# Side chains at a nanobody interface with molybdopterin converting factor

The target was the small subunit of molybdopterin converting factor from Halobacteria.

Target sequence: MQLECVFFGPFREAVGRKTVPHETDAATIGELLLELEADYPSLAGELVAGDGAELAGDTVVTIDRRHVTQLDGLETRLTDDIVVRLVPSVYGG

Starting nanobody, numbered sequentially along the chain: QLQLVESGGGLVQAGGSMRLSCAASRNIIYYRMGWHRQAPGKQRELVAKIYLHAPEYADSVKGRFTISRDNTKNTVYLQMNSLKVEDTAVYYCAAYDFRRRETYWGQGTQVTVSS

Backbone model:
């Protein structure tokens, strides 16, 4: 599966690029986020919460302009050629 | 180190049902859990996998097998229905650690489906 990850603000700085093409066997958003934390140690703990079942803090993740919290959260299915946007909290941390 | 122990295998007649269990030595919530199988002379193949409560199945078992997990018991299950002789294999529990990009395997449990 091929998809595109777009990083904003501090996530962009942590990764060193805005847009990263990503090949993955992940079936869900949660799996993808854990792979990104492994690929970019500077993101560790920033995407998936410590309980493993929800997004970290006020981090926003969208698929094709829709927030995953309005879908199935971390269990939201991935499809080929989508754009995943990762936006850190601006307020509240 | 994560340890996985399979149980529930044995001999069953075609058309029958069997439930496999995989007990993990620690919390499995962060792992993608799965079942693979290896028939004699064949390569090990994916049967089912589950992240949180989102399952995925090989085409050969869809509609017949169900993977589930109970995180409070650190256990993953494979319910196998409408068993066929072709399902005869050693079944292995697997846990994929995304952070280390490593797979942990159990020792396997034999499932034999007789006609």
């Amino acid at each position: 599966m091929q998809l595109e990850c777009v990083f904003f603000g501090p996530f962009r700085e942590a990764v060193g690029r805005k847009t990263v093409p990503h090949e993955t066997d992940a079936a869900t958003i949660g799996e993808l986020l854990l792979e990104l934390e492994a690929d970019y140690p500077s993101l560790a703990g920033e995407l998936v919460a410590g309980d493993g079942a929800e997004l970290a803090g006020d981090t926003v993740v969208t698929i094709d302009r829709r927030h995953v919290t309005q879908l199935d959260g971390l269990e939201t299915r991935l499809t080929d050629d989508i754009v995943v946007r990762l936006v850190p909290s601006v307020y509240g941390g | 180190q994560l340890q996985l122990v399979e149980s529930g295998g044995g001999l069953v007649q075609a058309g029958g049902s069997m439930r496999l269990s995989c007990a993990a030595s620690r919390n499995i919530i962060y792992y993608r859990m799965g079942w693979h199988r290896q028939a004699p002379g064949k390569q090990r193949e994916l049967v089912a996998k589950i992240y949180l409560h989102a399952p995925e199945y090989a085409d050969s078992v869809k509609g017949r097998f169900t993977i589930s997990r109970d995180n409070t018991k650190n256990t993953v299950y494979l319910q196998m229905n409408s068993l066929k002789v072709e399902d005869t294999a050693v079944y292995y529990c697997a846990a994929y650690d995304f952070r280390r990009r490593e797979t942990y395997w159990g020792q396997g449990t034999q499932v034999t489906v007789s006609s």

All structures and binding effects came from a computational model and its scoring of the interface, not from measurement.

## CDR2 positions 51 and 52

Y51W, in the binder's CDR2, caused a large predicted loss of affinity relative to the starting design, the first baseline. Tyr51 had rested against the target's Thr28, Gly30, Glu31 and Leu34, around the start of a helix. The mutant could not be placed reliably, so its contacts were unknown, but tryptophan may have been too broad for this site.

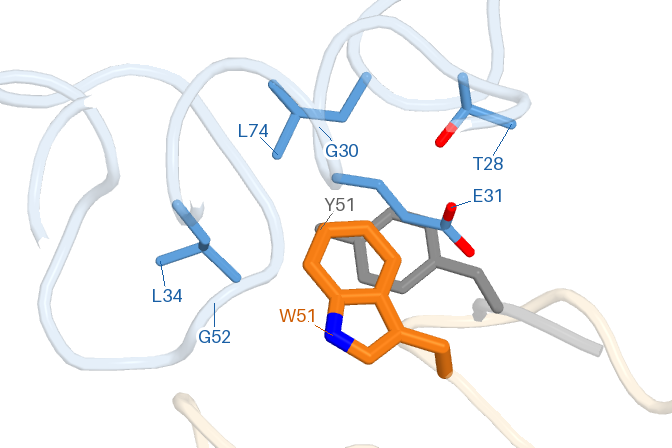
Y51W near target Thr28, Gly30, Glu31 and Leu34, with the old side chain gray, the new one orange and target residues blue. Only one of the repeated predictions is pictured each time, with dashes for its possible hydrogen bonds; the text follows the consensus of the predictions, so the two can differ.

Y51Q also sharply decreased predicted affinity, and again no dependable pose emerged. Glutamine can form hydrogen bonds but has no ring to lay against a helix. Together, the two mutants suggested that the site suited tyrosine's particular size and flat shape.

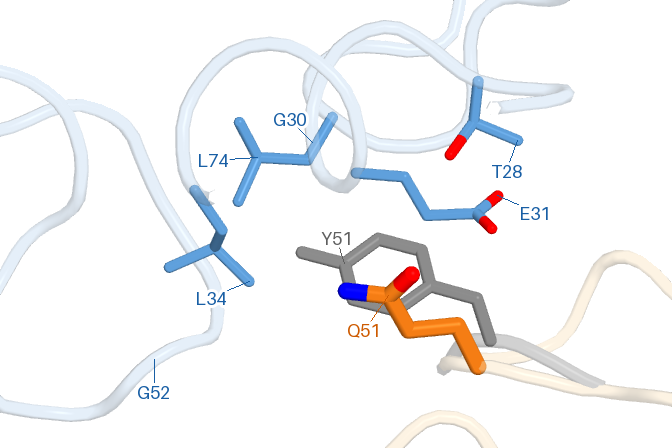
Y51Q laid onto the baseline pose, beside target Thr28, Gly30, Glu31 and Leu34.

The L52F mutant was far inferior by the score. The binder's Leu52 had contacted Leu74 and Glu75 in a target loop. With phenylalanine the binding geometry was uncertain, leaving a poor fit of the rigid ring as only a possible explanation.

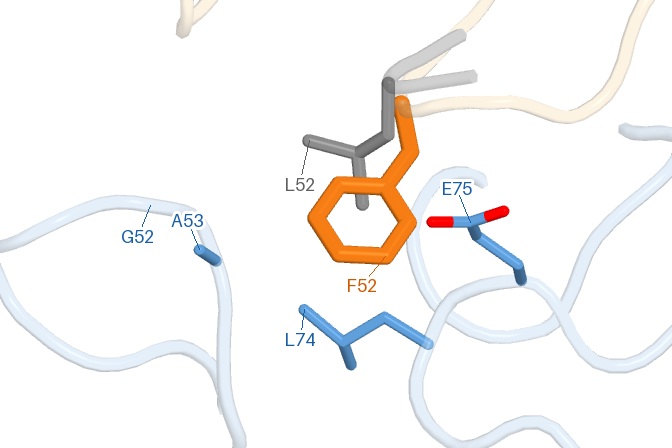
L52F superimposed on the baseline pose, near target Ala53, Leu74 and Glu75.

## CDR3 position 96

Y96R produced a large predicted gain and became the baseline. Tyr96 had made no consistent target contact, whereas Arg96 formed a salt bridge with the target's Asp25, probably because its long, positive side chain could reach that loop carboxylate.

Other contacts adjusted too. The binder's Arg32 gained a hydrogen bond to the Asp25 backbone and packing against target Glu31. Target Leu34 exchanged its contact with binder Tyr51 for one with Tyr30, which lost its hydrogen bond to the backbone of target Gly52.

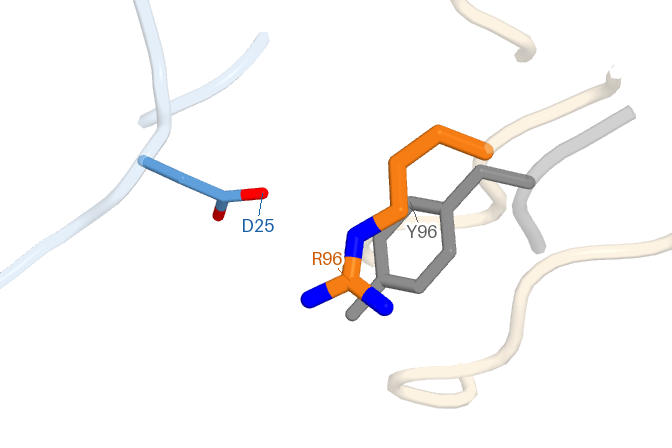
Y96R beside target Asp25.

## CDR1 and CDR2 against the target's loops

Y30T/E56D increased predicted affinity, and both substitutions were carried forward. In CDR1, Thr30 kept tyrosine's packing against target Leu34 and Gly52 but gave up a hydrogen bond to the Gly50 backbone. In CDR2, the shorter Asp56 preserved glutamate's salt bridge with target Arg77. These contacts did not explain the gain, and neither substitution was tested alone.

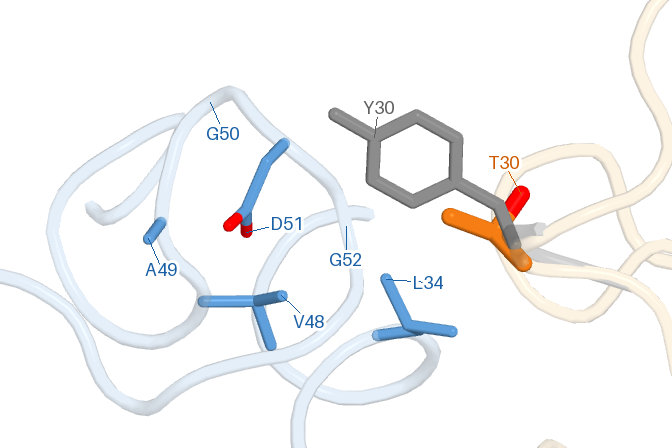
Y30T with target Leu34, Gly50 and Gly52.

With A54P in CDR2, predicted affinity fell steeply. Ala54 had lain against target Glu75, and the mutant yielded no trustworthy pose. Proline restricts the backbone and removes its amide hydrogen, so it may have distorted the binder's loop.

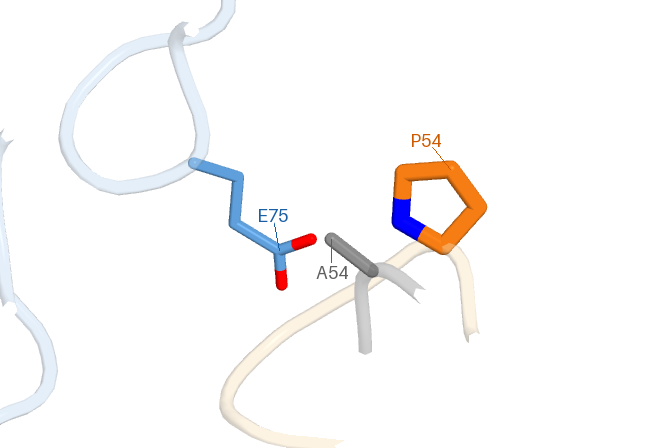
A54P beside target Glu75.

I29V, in CDR1, left predicted affinity essentially unchanged and was not retained. Ile29 had only grazed target Asp51 and Ala53, while the smaller valine settled against Gly52. Either branched hydrophobic residue seemed adequate for this light contact.

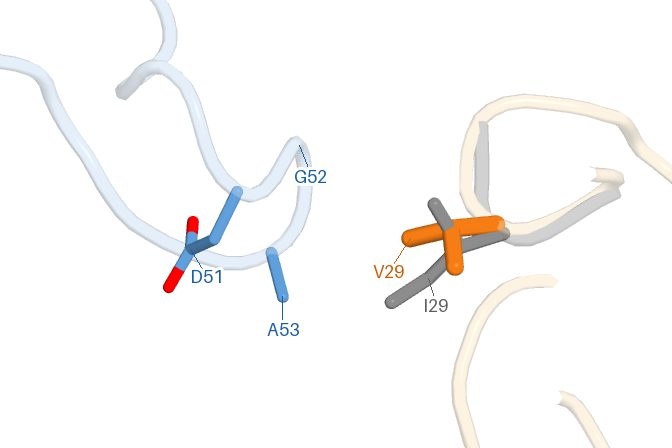
I29V near target Asp51, Gly52 and Ala53.

## The acidic surface from Asp25 to Glu37

R32V, also in CDR1, brought a large predicted loss. Arg32 had both formed a salt bridge with target Glu31 and hydrogen-bonded to the Asp25 backbone. Valine, short and nonpolar, merely leaned against Glu31. The pose shifted, separating binder Thr30 from target Leu34 and Gly52, and binder Phe98 from Asp25. Arginine therefore appeared to help position the neighboring contacts.

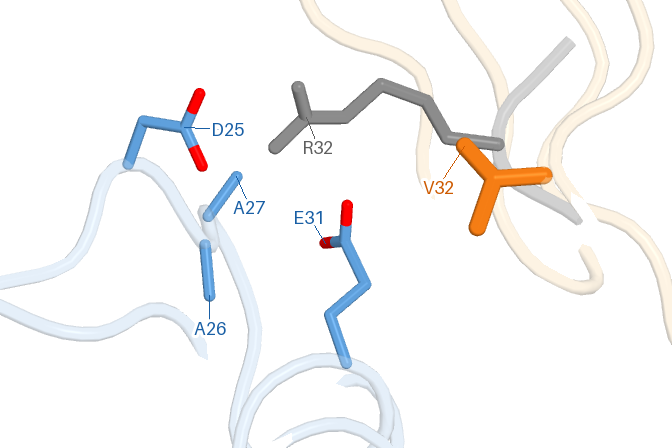
R32V with target Asp25, Ala26, Ala27 and Glu31.

R32H/P55A scored far below the baseline. His32 touched and hydrogen-bonded to target Glu31, but lacked arginine's salt bridge and its bond to Asp25. In CDR2, Pro55 had made a backbone hydrogen bond to target Arg77, which Ala55 scarcely reached. Binder Tyr51 also lost contact with target Leu74. Histidine's shorter reach and usually neutral charge fitted the valine result, although P55A could have contributed.

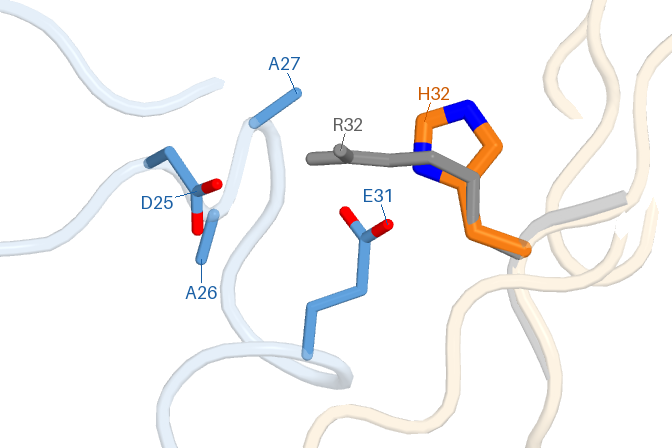
R32H near target Asp25 and Glu31.

Predicted affinity decreased greatly with R99Y in CDR3. Arg99 had contacted target Leu34 and formed a salt bridge with Glu37. Tyrosine lay along Leu34, Glu37 and Ala38 of the helix, while binder Thr30 lost its Leu34 contact. Broader packing apparently could not replace charge pairing on this acidic surface.

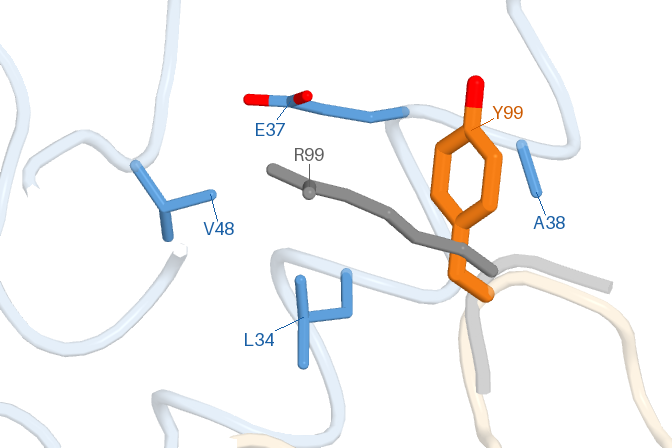
R99Y beside target Leu34, Glu37 and Ala38.

R96Y, which restored the starting residue, gave a large predicted loss. The salt bridge with target Asp25 disappeared, and tyrosine found no stable partner. Binder Arg32 also lost its bond to the Asp25 backbone, while Tyr51 and Leu52 parted from target Leu74 and Ala53, respectively. This supported the idea that Arg96 steadied the interface beyond its own contact.

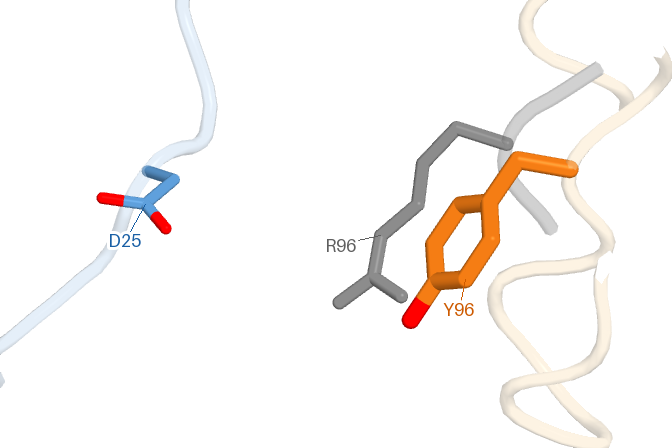
R96Y beside target Asp25.

## CDR2 and CDR3 across the interface

The L52N mutant was far inferior to the baseline by the score. Leu52 had nestled against target Ala53, Leu74 and Glu75. Asparagine, similar in size but polar, added a hydrogen bond to Glu75 yet touched neither hydrophobic residue, and binder Thr30 lost contact with target Gly52. Nonpolar packing seemed to matter more here than an extra hydrogen bond.

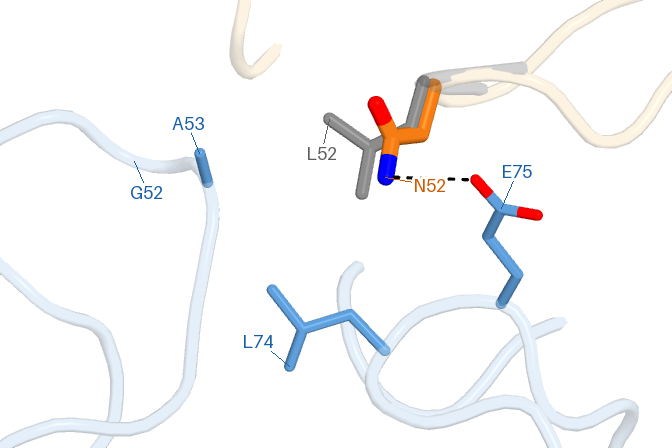
L52N with target Ala53, Leu74 and Glu75.

R96N led to a steep decrease in predicted affinity. Where arginine had paired with target Asp25, asparagine made no lasting contact. Packing also disappeared between binder Thr30, Phe98 and Arg101 and target Leu34, Asp25 and Glu35, respectively. Since neither tyrosine nor asparagine could stand in, the position probably needed both reach and positive charge.

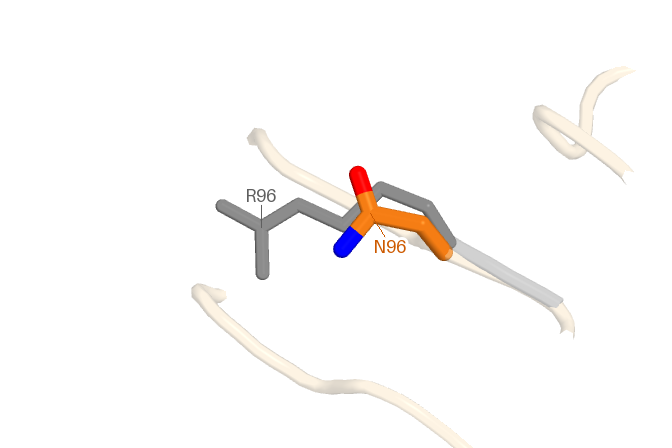
R96N, with the old binder laid onto the new pose and no target residue close enough to be drawn.

L52F, now made in the baseline carrying Y30T/E56D/Y96R, again caused a large predicted loss. This time phenylalanine could be placed, and it touched the same target residues as leucine: Ala53, Leu74 and Glu75. The contacts alone thus offered no explanation, although a flat ring may fit the same neighbors less comfortably than a branched chain.

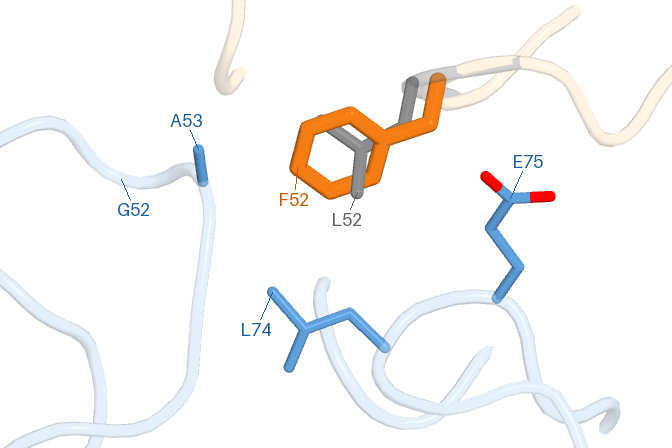
L52F near target Ala53, Leu74 and Glu75.

A54L was superior by the score and joined the baseline. Alanine had touched only target Glu75, whereas Leu54 packed against both Glu75 and Arg77 and made a backbone hydrogen bond to Glu75. Binder Ile29 gained packing against target Ala53, although binder Pro55 lost its backbone bond to Arg77. Charged side chains have hydrocarbon stems, and leucine plausibly covered these without the backbone constraint of proline.

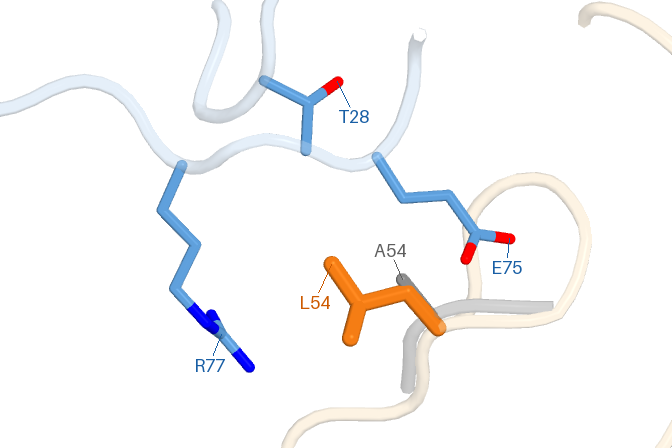
A54L with target Thr28, Glu75 and Arg77.

Y51A/F98K sharply decreased predicted affinity against that baseline. In CDR2, Tyr51 had covered target Thr28, Gly30 and Glu31; in CDR3, Phe98 had spanned target Asp25, Ala26, Glu31, Leu34 and Glu35. The mutant had no reliable pose. Removing both rings probably cost more packing than lysine's charge could repay, but the effects of the two substitutions could not be separated.

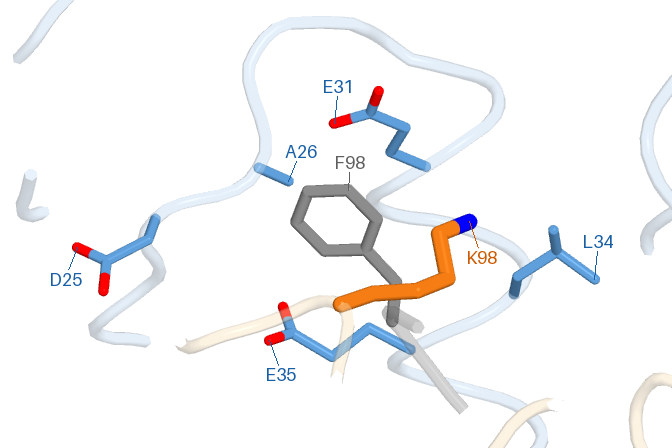
F98K near target Asp25, Ala26, Glu31, Leu34 and Glu35.

## The interface as a whole

The best design carried Y30T/A54L/E56D/Y96R. It was far superior to the start by the score, and its interface was modelled with confidence.

Its sequence was: QLQLVESGGGLVQAGGSMRLSCAASRNIITYRMGWHRQAPGKQRELVAKIYLHLPDYADSVKGRFTISRDNTKNTVYLQMNSLKVEDTAVYYCAARDFRRRETYWGQGTQVTVSS

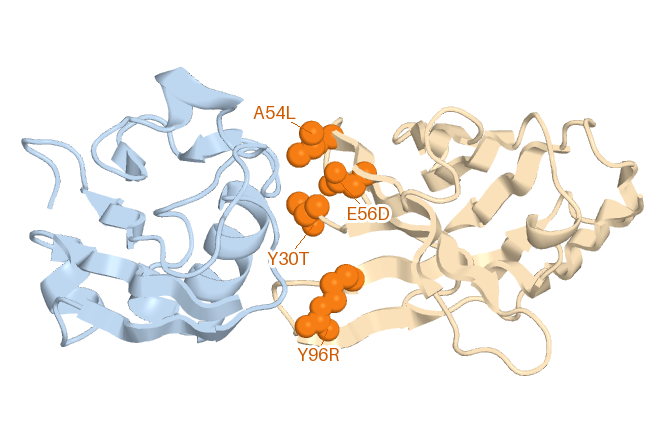
The whole final complex, with the target pale blue, the binder pale orange and side chains that differ from the start as orange spheres.

The predictions favored long, positive side chains facing the target's acidic surface. The clearest cases were binder Arg96 at Asp25 and Arg32 between Glu31 and the Asp25 backbone. Arg99 was preferred to tyrosine, although in the best design it retained only its packing against target Leu34. Binder Arg101 paired with target Glu35 and Asp39, and binder Asp56 with target Arg77, but neither position was tested alone.

Among these charges, the predictions favored closely fitted packing from the binder: tyrosine at 51 against the start of the helix, and leucines at 52 and 54 against the loop around target Glu75. Phe98 and Thr30 also supplied packing, though they were varied only in double mutants, and position 29 accepted isoleucine or valine.

The changes to avoid, by these predictions, were neutral replacements for the tested arginines, proline at 54, and either a bulkier ring or a polar amide at 51 or 52.